The starting design is a 71-residue minibinder against a 4'-phosphopantetheinyl transferase superfamily protein from Streptomyces noursei. It lays a helix across several strands of the target, with its own strands and loops adding contacts alongside. All structures and binding effects here are computed estimates, and experiments would be needed to confirm them.

Target sequence: MAHTADLPHLGIDAEPHAPLPPAVRDGITTPAERSHLQDLAATHPDVPWDRLLFSAKESVYKTCAPLAPRPLQFEDAEITFSPTARTFTAHLLLPWPAGVPAPVALGRWHTSHGILLTAAALPRPA

Starting design: MRVRISFRLRKDGKVTPPIEKEYDADDALEIIDKLFDEIEKAVAENNGDVVEVVLYVFNDDKTRQIKVFRL

The predicted pose of the binder on its target:
């Protein structure tokens, strides 16, 4: 039925609307992300930003893993959220091969009472 | 690419019939942007929660189903 060679690079993830255990949160975040999440929690305390971050990284992984020079780890993507636009960016902190531009993934997120959704994609090359 | 989305909401404790939309998109970002726009519109219009999303992408007679979740 489907042939993946011609399909777009995208990733989607859904998570329960609930925080992560603290040990898991610490294991998947960069220092910049921890500071970012503290700022977000101060102004938007009803969003479980740590779980949303986990979801965003899963979406990025699904989008980018086929292109990565090695298996992705959580710290290989650094996420920045916009709480008002409900978007995020992900900088991939990998040593990309020569001739392959370092991608920045772009994404959207949604929260509802019971669920978090994220999706990420790579922009089409010009 | 032709895209079809199907999603359900929980409204007043009940799950809605599937809400189906179709649209065209040129790339993955447009697929995602339009998907989330439709979800947010439906949530706002129905004062509900998303409980199911299914995404179908059609490209030159190739079909990919991306089933995101069902609660």
């Amino acid at each position: 039925m489907a042939h993946t060679a011609d399909l777009p690079h995208l990733g989607i993830d859904a998570e329960p609307h609930a925080p992560l255990p603290p040990a898991v949160r610490d294991g998947i975040t960069t220092p910049a992300e921890r500071s970012h999440l503290q700022d977000l929690a101060a102004t938007h305390p009803d969003v479980p930003w740590d779980r949303l971050l986990f979801s965003a990284k899963e979406s990025v992984y699904k989008t980018c893993a086929p292109l990565a020079p090695r298996p992705l780890q959580f710290e290989d993507a650094e996420i920045t959220f916009s709480p008002t636009a409900r978007t995020f960016t992900a900088h991939l902190l990998l040593p990309w091969p020569a001739g392959v531009p370092a991608p920045v993934a772009l994404g959207r997120w949604h929260t509802s009472h019971g669920i978090l959704l994220t999706a990420a994609a790579l922009p089409r090359p010009a | 690419m032709r895209v079809r989305i199907s999603f359900r909401l929980r409204k007043d404790g009940k799950v809605t019939p599937p809400i189906e939309k179709e649209y065209d998109a040129d790339d993955a970002l447009e697929i995602i942007d339009k998907l989330f726009d439709e979800i947010e519109k439906a949530v706002a219009e129905n004062n509900g929660d998303v409980v199911e999303v299914v995404l179908y992408v059609f490209n030159d007679d190739k079909t990919r189903q991306i089933k995101v979740f069902r609660l």

Along the binder's helix, Ala28 and Ile31 rest against target Leu10, Ile32 covers target Ala119 and Ala120, and Phe36 spans target residues 108 to 110 and 117 to 119. Asp33, Asp37 and Glu40 form salt bridges with target Arg108, and Glu40 also reaches target Arg86. The third strand meets the target's loop at Ser112 and His113, while the fifth lies against target Ile12, Ala14 and Leu117.

Each candidate is compared with the parent, the best design up to that point. Residues belong to the binder unless marked as the target's.

## Candidate 1: positions 32 and 68

Valine goes in place of Ile32, the helix residue over target Ala119 and Ala120, and alanine in place of Val68, a strand residue touching target Ile12. Predicted binding is improved, and this becomes the parent. Val32 sits against target Arg108 and Ala119, Ala68 has no lasting contact, and Val50 gains a backbone hydrogen bond to target Ser112. Smaller side chains may let the binder settle more comfortably, though neither change can be credited separately.

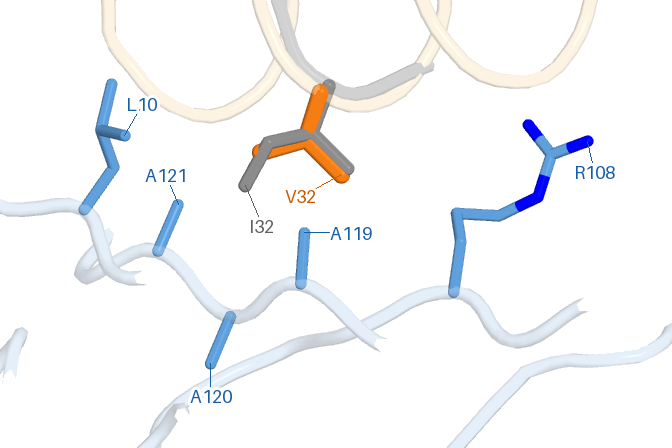
Valine in place of Ile32 near target Leu10, Arg108 and Ala119, with the old side chain gray, the new one orange and target residues blue. Only one of the repeated predictions is pictured each time, with dashes for its possible hydrogen bonds; the text follows the consensus of the predictions, so the two can differ.

## Candidate 2: positions 39 and 70

This candidate has valine in place of Ile39, which touches target His110 from the helix, and histidine in place of Arg70, a fifth-strand residue without a steady contact. It comes out behind in the prediction. Val39 reaches target His110 and Leu117, and His70 meets target Pro16 and Ile115. However, Val50 loses its hold on target Ser112 and Leu117, and Phe69 leaves target Leu10, losses that may outweigh the gains.

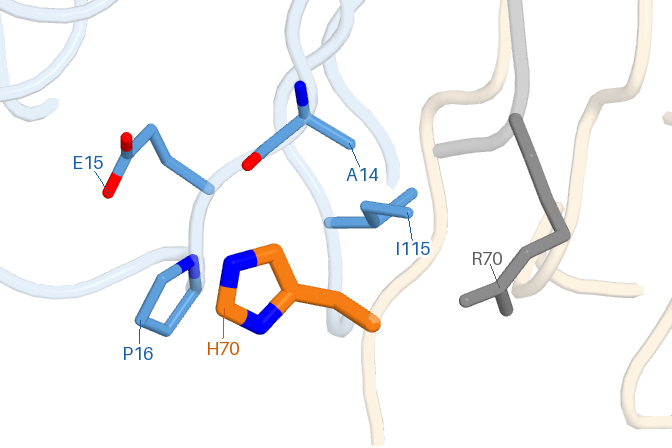
Histidine in place of Arg70, with target Pro16 and Ile115.

## Candidate 3: positions 50 and 70

Histidine in place of Arg70 is now paired with proline in place of Val50, the third-strand residue that bonds to target Ser112 and touches target Ile115 and Leu117. The pair comes out ahead in the prediction and is carried forward in the new parent.

Pro50 lies against target His110 and Leu117, while His70 only grazes target Ile12. Proline has no backbone NH to donate, and the bond from position 50 disappears, but Asp49 gains hydrogen bonds to target Ser112 and the backbone of target Gly114. The rigid ring may hold its neighbor in a useful position, although proline is not tested alone.

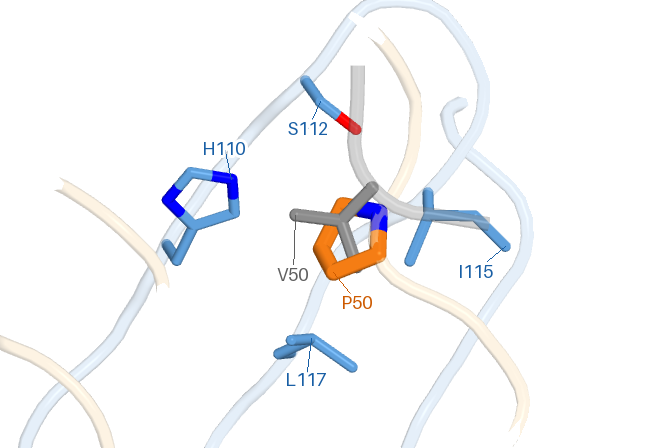
Proline in place of Val50, with target His110, Ser112, Ile115 and Leu117.

## Candidate 4: positions 64 and 68

The changes are glutamine in place of the loop residue Arg64 and valine in place of Ala68. Neither old residue keeps a steady contact in the parent. Predicted binding is reduced. The new residues also stay clear of the target, so the contacts do not explain the result.

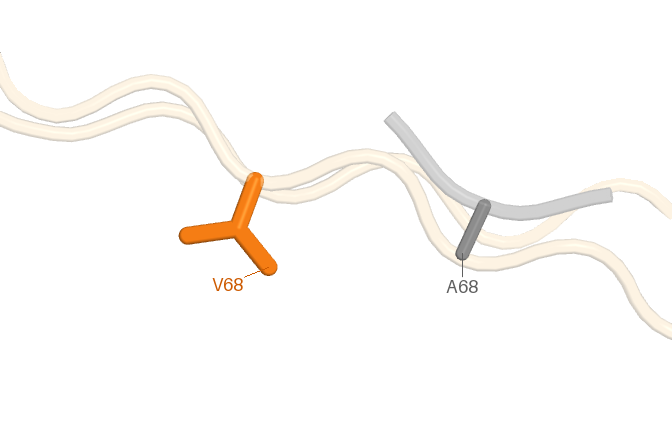
Valine in place of Ala68, with no target residue near enough to draw.

## Candidate 5: positions 26 and 36

Glutamate goes in place of Asp26, a loop residue brushing target Arg124, and methionine in place of Phe36, which touches six target residues. Predicted binding is essentially unchanged, and the parent is kept. Glu26 stays marginal. Met36 retains target Arg108, Trp109, His110 and Ala119 but gives up target Leu117 and Thr118. A long, flexible, nonpolar chain seems able to do much of the ring's work.

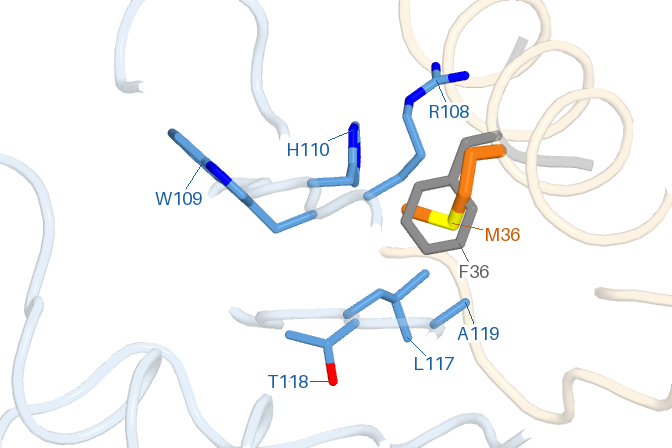
Methionine in place of Phe36, with target Arg108, Trp109, His110 and Ala119.

## Candidate 6: positions 43 and 70

Here leucine stands in place of both Val43, a helix residue against target His110, and His70, which skims target Ile12. The prediction puts this behind the parent. Leu43 keeps target His110, and Leu70 reaches target Glu15, Pro16 and Ile115, but Ile39 and Pro50 both lose target Leu117. Added contact at the edge may come at the expense of the central fit.

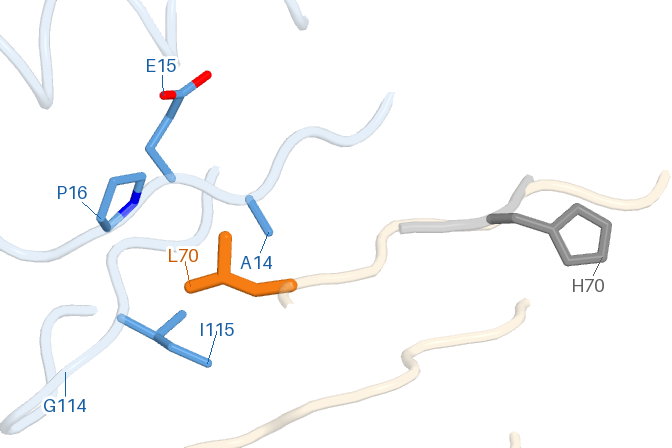
Leucine in place of His70, with target Glu15, Pro16 and Ile115.

## Candidate 7: positions 37 and 40

Tryptophan goes in place of Asp37 and aspartate in place of Glu40. Both old helix residues pair with target Arg108, and Glu40 also with target Arg86. Predicted binding is reduced. Trp37 finds no stable partner, the shorter Asp40 reaches only target Arg86, and Asp33 loses its backbone hydrogen bond to target Arg108. Thinning the network around that arginine is the likely cost.

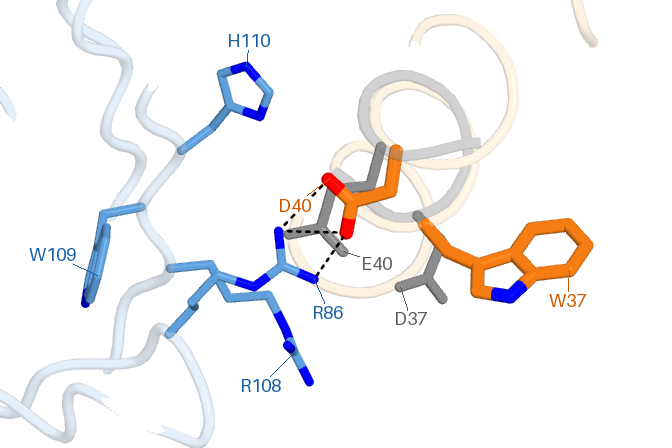
Tryptophan in place of Asp37 and aspartate in place of Glu40, with target Arg86 and Arg108.

## Candidate 8: positions 36 and 69

This candidate carries arginine in place of Phe36, at the center of the helix face, and histidine in place of Phe69, which in the parent covers target Leu10 and Ile12. It comes out far behind in the prediction. The binder shifts, and Ile31 loses target Pro8 and Leu10. Arg36 hydrogen-bonds to target His110 but puts a positive charge near target Arg86, while His69 only brushes target residues 13 to 15. Repulsion and lost nonpolar contact probably both contribute.

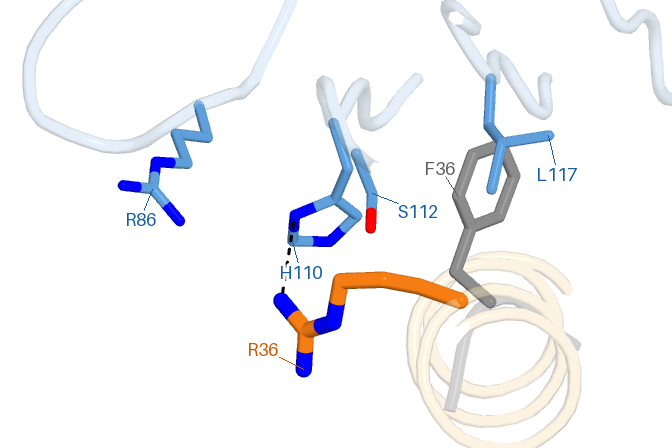
Arginine in place of Phe36, with target Arg86, His110 and Leu117.

## Candidate 9: positions 32 and 69

Serine goes in place of Val32, which touches target Leu10, Arg108 and Ala119 in the parent, and methionine in place of Phe69, over target Leu10 and Ile12. Predicted binding is greatly reduced. In a shifted pose, Ser32 makes only glancing contacts and Met69 moves to target Ala14, Glu15 and Ile115. Neither position now covers target Leu10, and a small polar serine is probably a poor match for that nonpolar surface.

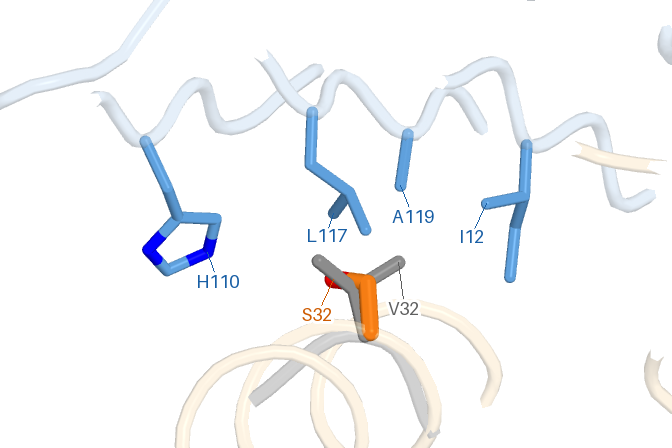
Serine in place of Val32, with target Ile12, His110, Leu117 and Ala119.

## Candidate 10: positions 40 and 49

The changes are leucine in place of Glu40, the partner of target Arg86 and Arg108, and histidine in place of Asp49, which hydrogen-bonds to target residues 112 to 114. The candidate comes out behind in the prediction. The binder slides, bringing Leu40 against target His110, Ser112, Ile115 and Leu117, and His49 against target Ala14. These contacts apparently cannot make up for two lost sets of polar interactions.

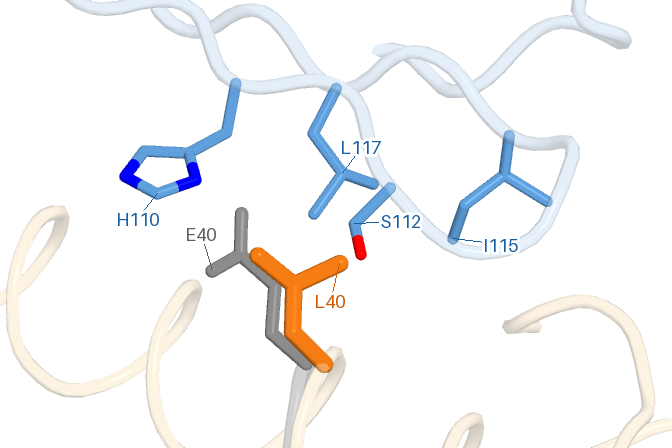
Leucine in place of Glu40, with target His110, Ser112, Ile115 and Leu117.

## Candidate 11: positions 31 and 36

Valine goes in place of Ile31, the helix residue on target Pro8 and Leu10, and asparagine in place of the broadly engaged Phe36. Predicted binding is sharply reduced. The binder adopts a different pose, with Val31 just reaching target Ile12 and Asn36 touching target His110 and bonding to target Ser112. Shrinking both residues, and making one polar, likely removes the surface that holds the helix in register.

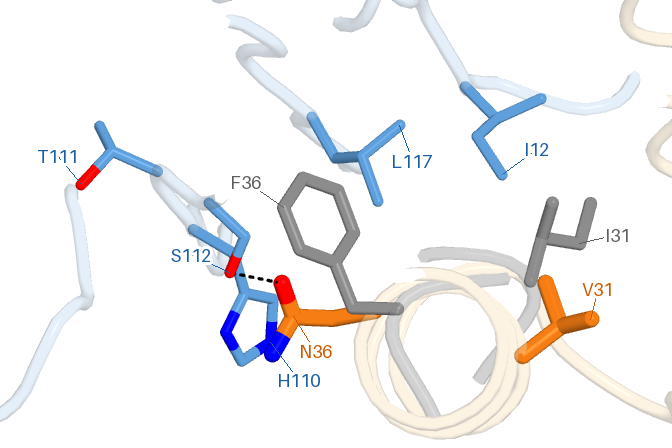
Valine in place of Ile31 and asparagine in place of Phe36, with target Ile12, His110 and Ser112.

## Candidate 12: positions 39 and 48

This candidate has aspartate in place of Ile39, which now touches target His110 and Leu117, and serine in place of Gly48, a loop residue grazing target Ser112. The prediction places it far behind. Asp39 hydrogen-bonds to target His110 and remains against target Leu117, Ser48 brushes target His113, and Pro50 loses target His110. Holding a charge against leucine is probably costly, and giving up glycine may also strain the loop.

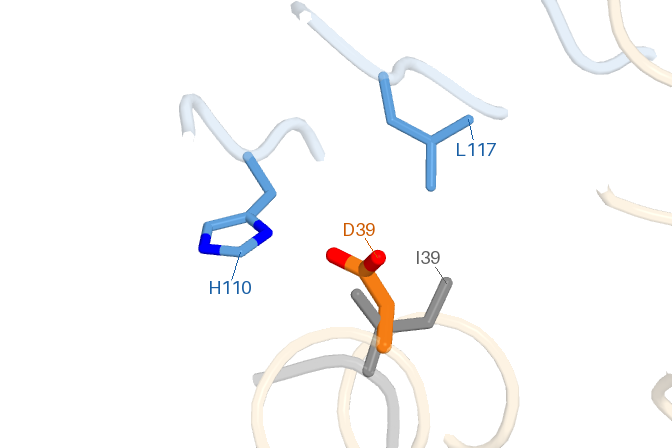
Aspartate in place of Ile39, with target His110 and Leu117.

## Candidate 13: positions 10 and 40

Glycine goes in place of Arg10, a first-strand residue in faint contact with target Ile115, and tryptophan in place of the doubly salt-bridged Glu40. Predicted binding is greatly reduced. Gly10 has no steady contact. Trp40 leans on target Arg86 and bonds to target His110, but a neutral ring cannot form salt bridges. That loss is a plausible cause, and glycine may loosen the binder's strand as well.

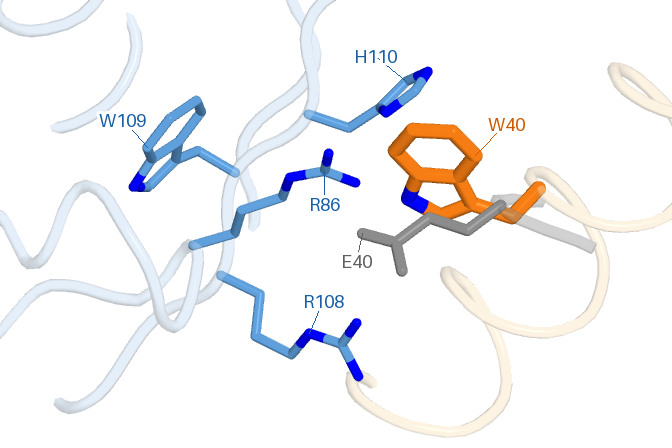
Tryptophan in place of Glu40, with target Arg86, Arg108 and His110.

## Candidate 14: positions 36 and 69

Leucine stands in place of both Phe36, on the target's central strands, and Phe69, on target Leu10 and Ile12. This comes out behind in the prediction. Leu36 keeps only target Arg108, and Leu69 has no lasting contact. Being nonpolar does not appear sufficient, as leucine seems to lack the reach of the rings and, at position 36, of methionine.

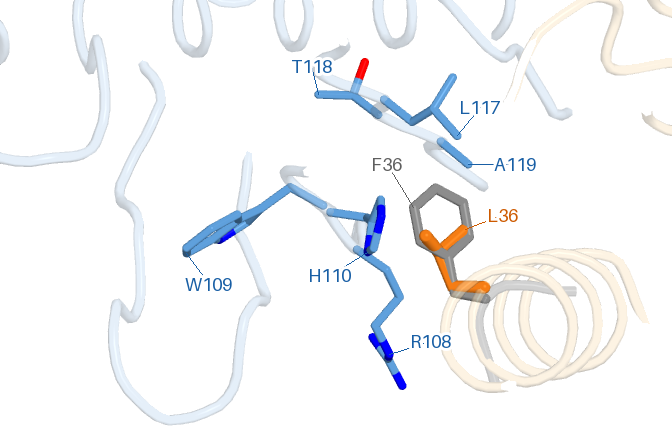
Leucine in place of Phe36, with target Arg108, His110, Leu117 and Ala119.

## Candidate 15: positions 39 and 49

Valine goes in place of Ile39, against target His110 and Leu117, and glutamate in place of Asp49, bonded to target residues 112 to 114. Predicted binding is reduced. Val39 only skims target Leu117, which Pro50 also loses. Glu49 keeps the bonds to target Ser112 and Gly114 but drops the one to target His113. Both changes preserve chemistry, which suggests that side-chain length matters in this corner.

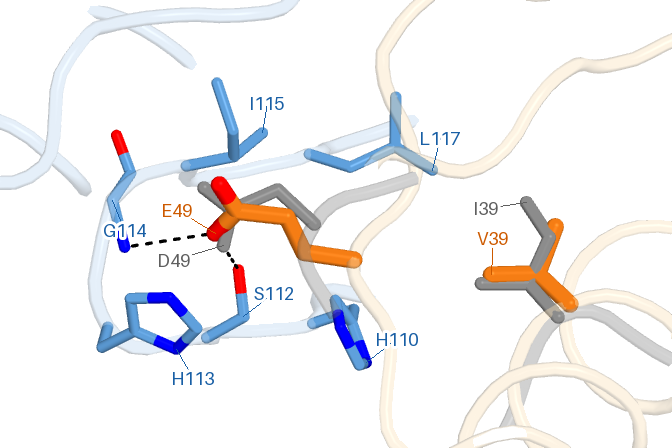
Valine in place of Ile39 and glutamate in place of Asp49, with target Ser112, His113, Gly114 and Leu117.

## Candidate 16: positions 40 and 69

The changes are tyrosine in place of Glu40, between target Arg86 and Arg108, and threonine in place of Phe69, over target Leu10 and Ile12. The result is far behind the parent in the prediction. Tyr40 merely rests against target Arg86, and Thr69 brushes target Ala14. Losing salt bridges and nonpolar cover together probably accounts for the drop.

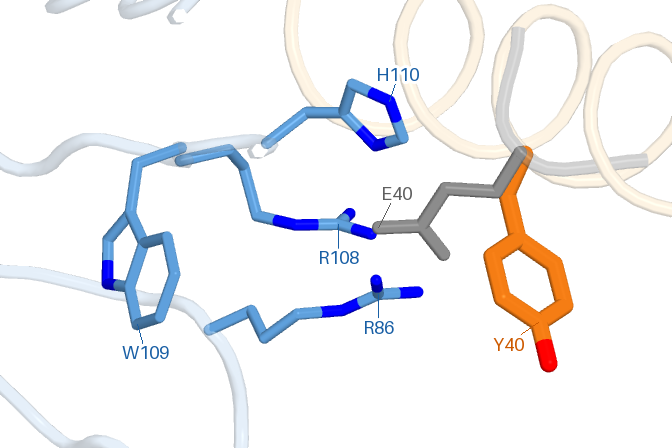
Tyrosine in place of Glu40, with target Arg86 and Arg108.

## Candidate 17: positions 40 and 67

Aspartate in place of Glu40, the bridge to target Arg86 and Arg108, is combined with arginine in place of Lys67, a strand residue with no steady contact. Predicted binding is greatly reduced. Arg67 stays off the target, while Asp40 hydrogen-bonds to target His110 and pairs with neither arginine. It reaches one in candidate 7, so aspartate seems too short to engage both despite having the same charge as glutamate.

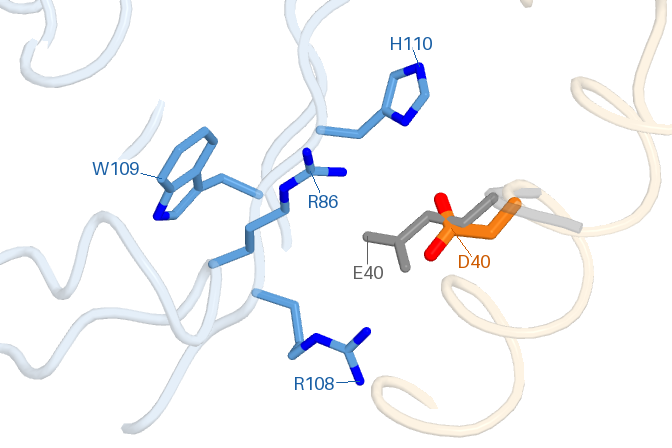
Aspartate in place of Glu40, with target Arg86, Arg108 and His110.

## Candidate 18: positions 32 and 50

Isoleucine goes in place of Val32, on target Leu10, Arg108 and Ala119, and valine in place of Pro50, on target His110 and Leu117, restoring two starting residues. The candidate comes out far behind in the prediction. Ile32 meets target Gly107, Ala119 and Ala120. Val50 regains its backbone bond to target Ser112, but Asp49 loses its bond there, and Val43 loses target His110. The result supports Val32 and Pro50 as a pair, without separating their contributions.

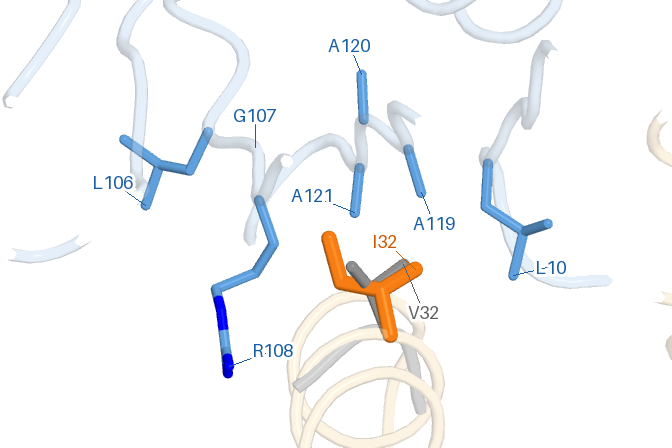
Isoleucine in place of Val32, with target Leu10, Gly107, Ala119 and Ala120.

## Candidate 19: positions 26 and 36

Glutamate stands in place of both Asp26, lightly touching target Arg124, and Phe36, spread across the target's strands. Predicted binding is sharply reduced. The binder shifts, Glu26 has no steady contact, and Glu36 touches target His110 and bonds to target Ser112. Since Glu26 is tolerated alongside methionine in candidate 5, the likely cause is a charge where the target favors a broad nonpolar side chain.

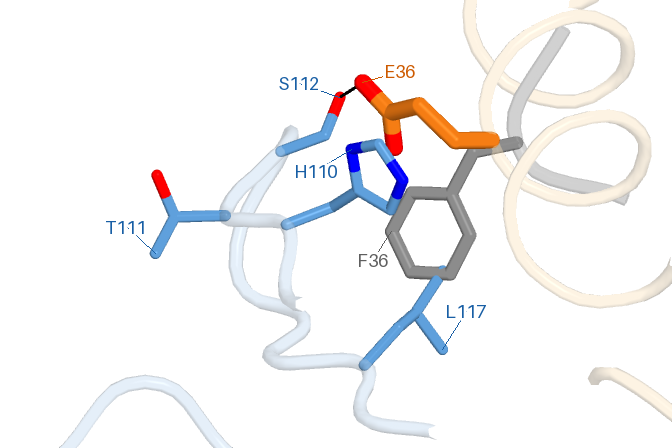
Glutamate in place of Phe36, with target His110, Ser112 and Leu117.

## The resulting design

The best design overall is candidate 3, with valine in place of Ile32, proline in place of Val50, alanine in place of Val68 and histidine in place of Arg70. Its predicted binding is greatly improved over the start, and its interface is modelled with confidence.

Final design: MRVRISFRLRKDGKVTPPIEKEYDADDALEIVDKLFDEIEKAVAENNGDPVEVVLYVFNDDKTRQIKAFHL

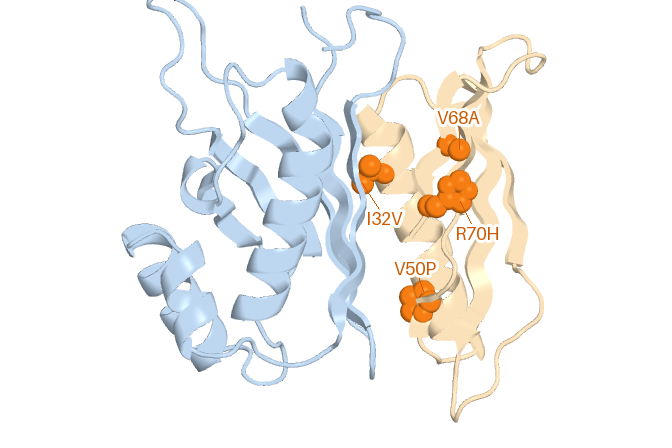
The whole final complex, with the target pale blue, the binder pale orange and side chains that differ from the start as orange spheres.

## What this target wants from a binder

The predictions favor a nonpolar helix face centered on a large side chain at position 36, either phenylalanine or methionine. Around it, they favor Ile31 and a compact Val32 near target Leu10, Ile39 and Pro50 against target His110 and Leu117, and Phe69 over target Leu10 and Ile12.

Beside this surface, they favor acidic residues of suitable length: Asp33 and Asp37 at target Arg108, glutamate at position 40 to reach both target Arg86 and Arg108, and Asp49 to hydrogen-bond with the target's loop from Ser112 to Gly114.

The predictions disfavor polar or charged side chains at positions 32, 36 and 39, smaller or less aromatic ones at 69, and shorter or neutral ones at 40. Extra contacts at the rim bring no predicted gain when central ones are lost. Because every candidate combines two changes, these preferences are firmest where several point the same way, at positions 36, 40 and 69.